The target is N-acetylmuramoyl-L-alanine amidase from a Caulobacteraceae bacterium.

Target sequence: MRQITHLVVHCTATPKNTTIASIRRYWKEALGWKSVGYHKIIEANGNIVQLAPDSAITNGVQGHNSTSLHVCYIGGKDEDDRTIGQRQAIAAVLLGWLQKYPKARICGHRDFAGVTKDCPRFSAEKEYGYLYLTAAGKPPQV

Starting nanobody, numbered sequentially along its chain: QVQLQESGGGLVQAGGSLRLSCAASGNTSLINNVGWYRQAPGKEREFVAAISYVGDTVYADSVKGRFTISRDNAKNTVYLQMNSLKPEDTAVYYCASNRGKYWGQGTQVTVSS

Co-folded model of the target and the binder:
């Protein structure tokens, strides 16, 4: 089992009606990738599509992928345009991963050093960090 | 550093309501995400509810539909509205922030039959 330190939230930077097929074609044909960018991708209606098993290394953030899990919503071309279903689906995915990797950090693609793009168009830790608290702990020492 | 102070606990009959407050002072950037926990005598502390900076919430199954977490960011205060209280809700209630790094001292809630 890979050691996971980061749970990374992405957007596709595309219109919300962009298809998974066209995203896979872009990865393969434009970027030459042999694997997918994300473990899970979330369609505008909130449907969660698994693109790779959690054990696989995907191409989500260069230099950080061996220790990361990636979830992406379709959208975010110019702004945070998550639907209600997408907001809820991201939370469900992250909660499930935190149960398995309770010390992992929630972050966005933009939070890694050297990244200049604004993916996923919001602060992932500010919006989803409340999920950490579902596993928090013991009483304060006296 | 942030200091968290709970208030609003007390004795209430079953079926009653209480509203707990968690007031933050100091570095309020450390209260973006806040949770409520409770601990009954002889039991481990358990999660009750949490709220994000933007108001998204999550609840333990045992309190869904009865408890509501909310926040007033202008007052740096998070609330727990507890309705339809049961004797098994009796516990010391704590608020916490920053992934559980900062905790209040707790407030006692006692629900009598």
């Amino acid at each position: 089992m890979r050691q996971i330190t980061h749970l990374v939230v992405h957007c596709t930077a595309t219109p919300k009606n962009t298809t998974i097929a066209s995203i896979r074609r872009y990865w393969k044909e434009a970027l030459g990738w042999k694997s997918v960018g994300y473990h899970k991708i979330i369609e505008a209606n909130g449907n969660i599509v698994q693109l790779a098993p959690d054990s696989a290394i995907t191409n989500g953030v260069q230099g950080h992928n061996s220790t990361s899990l990636h979830v992406c919503y379709i959208g975010g071309k110019d702004e945070d345009d998550r639907t209600i279903g997408q907001r809820q689906a991201i939370a469900a995915v992250l909660l499930g991963w935190l149960q398995k990797y309770p010390k992992a950090r929630i972050c966005g693609h933009r939070d890694f050093a050297g990244v200049t793009k604004d993916c996923p168009r919001f602060s992932a830790e500010k919006e989803y960090g409340y999920l950490y608290l579902t596993a928090a702990g013991k009483p304060p020492q006296v | 550093q942030v200091q968290l102070q709970e208030s609003g606990g007390g004795l209430v009959q079953a079926g009653g309501s209480l509203r707990l407050s968690c007031a933050a002072s100091g570095n309020t950037s450390l209260i973006n995400n806040v949770g409520w926990y409770r601990q009954a005598p002889g039991k481990e502390r358990e999660f009750v509810a949490a709220i994000s900076y933007v108001g998204d919430t999550v609840y333990a199954d045992s309190v869904k539909g009865r408890f509501t977490i909310s926040r007033d960011n202008a007052k740096n205060t998070v609330y727990l509205q507890m309705n339809s209280l049961k004797p098994e809700d009796t516990a010391v209630y704590y608020c916490a922030s920053n992934r559980g790094k900062y905790w209040g001292q707790g407030t006692q809630v006692t629900v009598s039959s």

All structures and binding outcomes here come from computer prediction rather than measurement.

## Mutant 1: D56Y

Q: The binder's D56, in CDR2, forms a salt bridge with target R87 and touches Y130, but lies near the like-charged E127. What happens with tyrosine here?

A: Predicted affinity is about the same, so the starting design remains the baseline. Y56 hydrogen-bonds to R87 and E127 and rests against E127 and Y130. These contacts and the relief of repulsion probably offset the lost salt bridge.

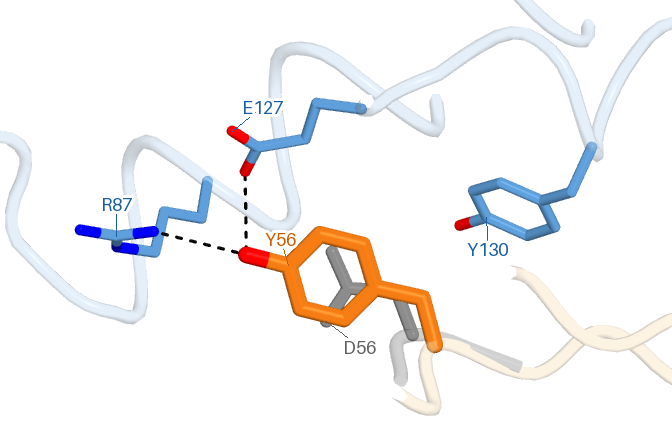
D56Y with target R87, E127 and Y130, showing the old side chain in gray, the new in orange and target residues in blue. In every panel, a dashed line is a polar contact in that particular model; the text goes by what most predictions agree on, which may be fewer bonds.

## Mutant 2: G35A

Q: G35, in CDR1, only grazes target L133. What does adding a methyl group do?

A: Predicted affinity is far lower, and the model cannot place the binder reliably. There may be no room for a side chain, or the binder may need glycine's backbone freedom.

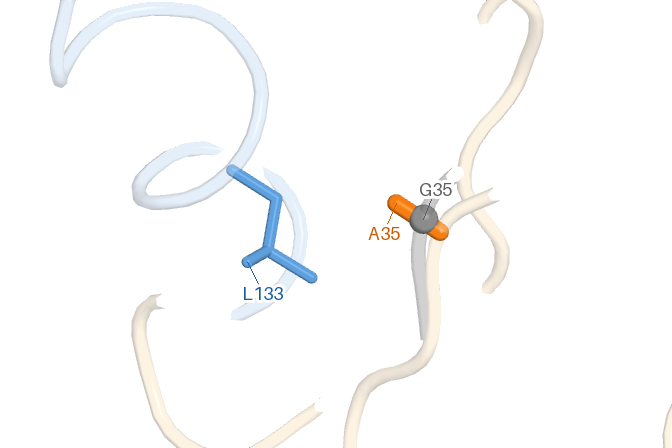
G35A beside target L133.

## Mutant 3: S52M

Q: S52, in CDR2, lies against target Y130. How does a long, nonpolar methionine compare?

A: The change is predicted to destabilize the complex severely. No dependable binding arrangement emerges, perhaps because methionine crowds Y130.

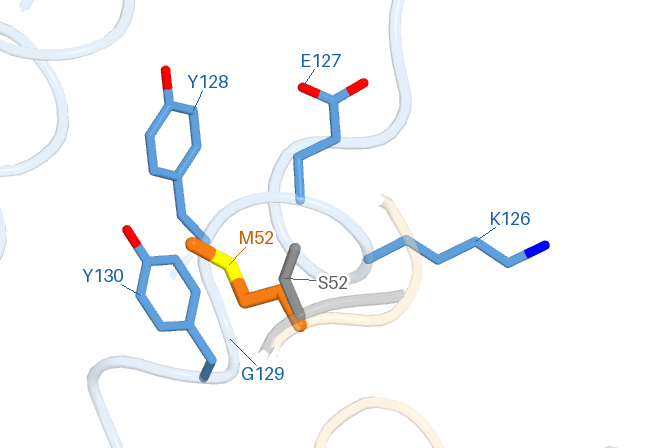
S52M, laid onto the baseline pose, with target K126 through Y130.

## Mutant 4: G100Y

Q: G100, in CDR3, makes only marginal contact with target L133. What follows from installing an aromatic ring?

A: Predicted affinity is lower. Y100 hydrogen-bonds to the backbone of target Y132 and T134 and touches L133 and G137 through P140. These added contacts do not explain the loss; the loop may depend on glycine's flexibility.

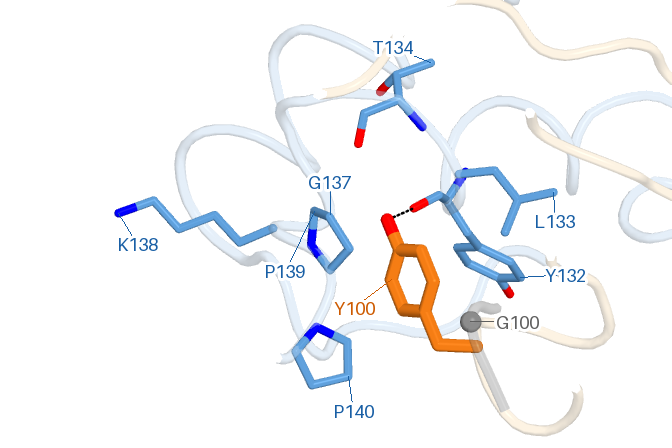
G100Y with target Y132, L133, T134 and G137 through P140.

## Mutant 5: S52K

Q: Back at S52, which touches target Y130, what does a positively charged lysine do?

A: It is predicted to destabilize the complex greatly, leaving the binder's placement uncertain. Lysine and methionine differ in charge but are both long, which suggests limited space.

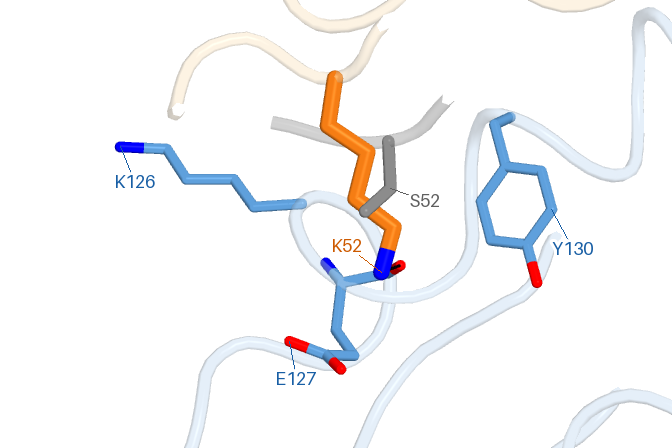
S52K near target K126, E127 and Y130.

## Mutant 6: S52T

Q: Threonine keeps the hydroxyl of S52 and adds a methyl group. How does that suit the contact with target Y130?

A: Predicted affinity is again far lower, with no trustworthy pose. All three replacements are larger than serine, so the fit here is probably very tight.

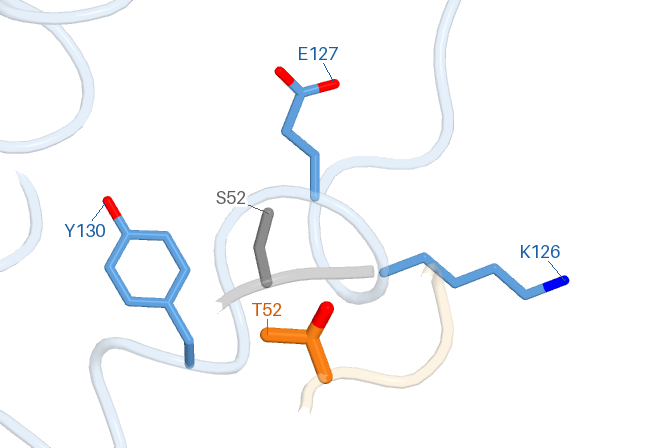
S52T near target K126, E127 and Y130.

## Mutant 7: D56E

Q: D56 pairs with target R87, touches Y130 and sits near E127. What if its charge extends one carbon farther?

A: The mutant has lower predicted affinity. E56 stays against Y130 and near E127 but loses the salt bridge. Unlike tyrosine, it apparently keeps the repulsion without a compensating bond to R87.

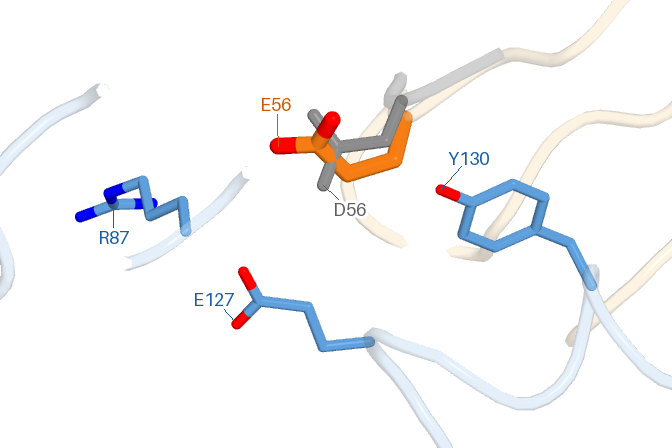
D56E with target R87, E127 and Y130.

## Mutant 8: G35L

Q: G35 just brushes target L133. What comes of offering that leucine another leucine?

A: The complex is predicted to be strongly destabilized, and no reliable pose is found. Together with the alanine mutant, this suggests that position 35 has little tolerance for a side chain.

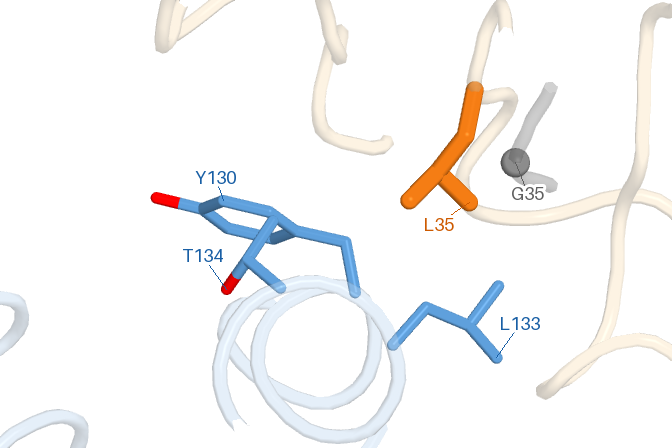
G35L with target Y130, L133 and T134.

## Mutant 9: V54S

Q: V54, in CDR2, rests against target E127. What is the effect of a smaller, polar serine?

A: Predicted affinity is higher, and this mutant becomes the baseline. S54 hydrogen-bonds to target R87, while the binder's N32 and Y53 gain contact with target K126. A hydroxyl probably suits this charged patch better than valine's methyl groups do.

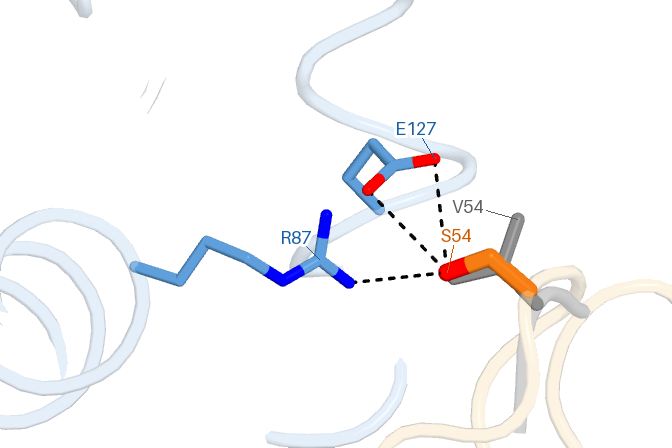
V54S with target R87 and E127.

## Mutant 10: A96W

Q: A96, at the base of CDR3, hardly reaches target L133. How does tryptophan fare?

A: It is predicted to destabilize the complex relative to the V54S baseline. W96 contacts target L133, P139 and P140, which does not account for the decline. Its bulk may strain the surrounding fit.

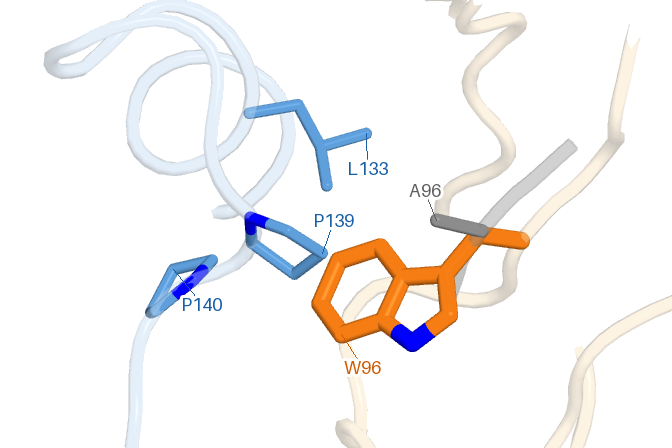
A96W with target L133, P139 and P140.

## Mutant 11: Y53A

Q: Y53, in CDR2, leans on target K126. What happens when its ring is removed?

A: Predicted affinity is essentially unchanged, and the baseline stays. A53 has no stable contact with the target. The binder's N32 also loses K126, and N33 loses both its contact with target G129 and its hydrogen bond to the Y130 backbone. These contacts may contribute little overall.

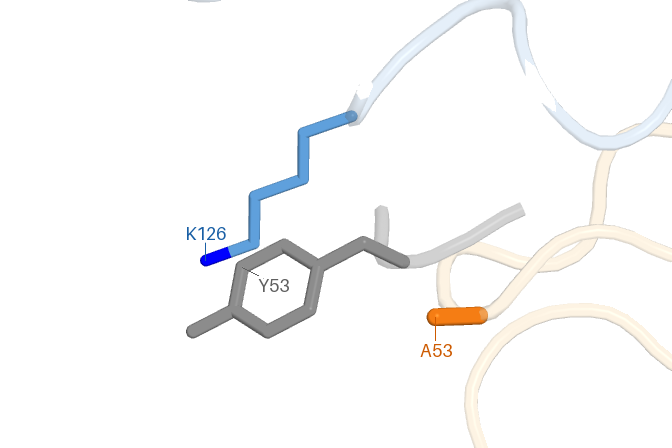
Y53A beside target K126.

## Mutant 12: V58L

Q: V58, in CDR2, sits against target Y130 and T134. What does the longer leucine do?

A: The mutant is predicted to bind about as well as the baseline and is not kept. L58 touches the same two residues. The binder's R45 gains contact with target P139 and hydrogen bonds to the A136 and G137 backbone, with no evident net benefit.

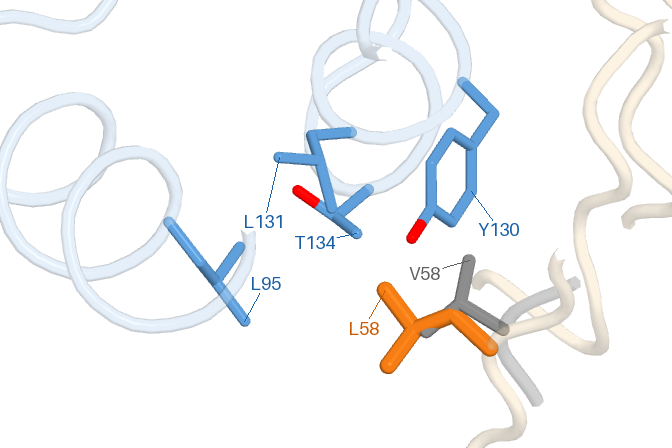
V58L with target L95, Y130, L131 and T134.

## Mutant 13: V58I

Q: Isoleucine is leucine's isomer, but branches where valine does. How does it compare with V58 against target Y130 and T134?

A: The change is predicted to stabilize the complex and joins V54S in the baseline. I58 keeps both partners, and the binder's R45 gains contact with target P139. Leucine shows those contacts too, so shape is the likelier cause: isoleucine may fill more space while preserving valine's fit.

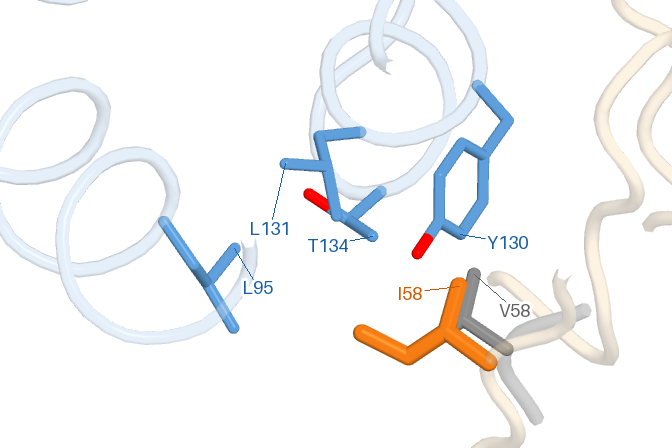
V58I with target L95, Y130, L131 and T134.

## Mutant 14: A50N

Q: A50, in CDR2, nestles against target Y130 and L133. What results from substituting asparagine?

A: Predicted affinity is much lower, and the model settles on no convincing pose. A larger, polar amide probably fits poorly against these hydrophobic side chains, though one mutant cannot separate size from polarity.

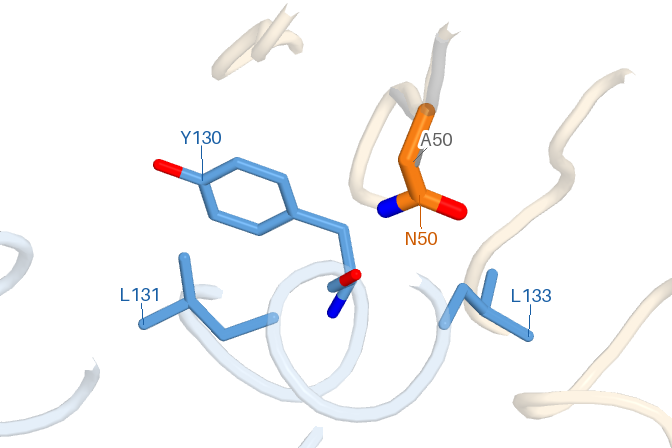
A50N, laid onto the baseline pose, with target Y130, L131 and L133.

## Mutant 15: V34L

Q: V34, in CDR1, has only slight contact with target L133. What difference does leucine make?

A: Predicted affinity holds level, so the change is not kept. L34 remains peripheral, which probably explains the tolerance. Elsewhere, the binder's Y37 gains a hydrogen bond to the target A136 backbone, R99 gains one to Y132, and W103 reaches A136.

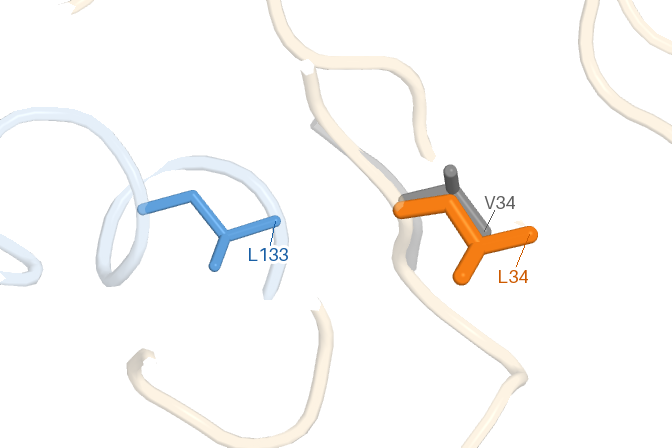
V34L beside target L133.

## The resulting design

The best design carries V54S and V58I. Its predicted affinity is far higher than that of the starting nanobody, although the modelled interface is only moderately certain.

Final sequence: QVQLQESGGGLVQAGGSLRLSCAASGNTSLINNVGWYRQAPGKEREFVAAISYSGDTIYADSVKGRFTISRDNAKNTVYLQMNSLKPEDTAVYYCASNRGKYWGQGTQVTVSS

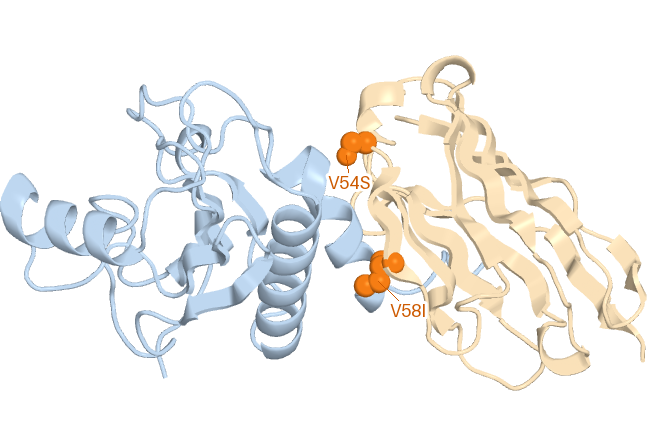
The whole final complex, with the target in pale blue, the binder in pale orange and the side chains that differ from the start as orange spheres.

## What this target wants

The predictions favor a close fit around target Y130, L133 and T134. On the binder, that means small residues at G35, A50 and S52, and a branched hydrophobic residue at 58, preferably isoleucine. The charged patch of target R87 and E127 favors a small hydrogen-bonding residue at binder position 54 and a side chain at 56 that engages R87, such as aspartate or tyrosine.

The binder's Y37 and F47 cover target L133, R45 and W103 meet K138 and P139, and N33 and R99 hydrogen-bond to the target backbone. These positions are untested, so their importance is inferred from the modelled contacts alone.

Binder positions 34 and 53 appear more forgiving. The predictions argue against enlarging 35, 50 or 52, placing glutamate at 56, or adding bulky aromatics at 96 or 100, even where the rings reach more of the target.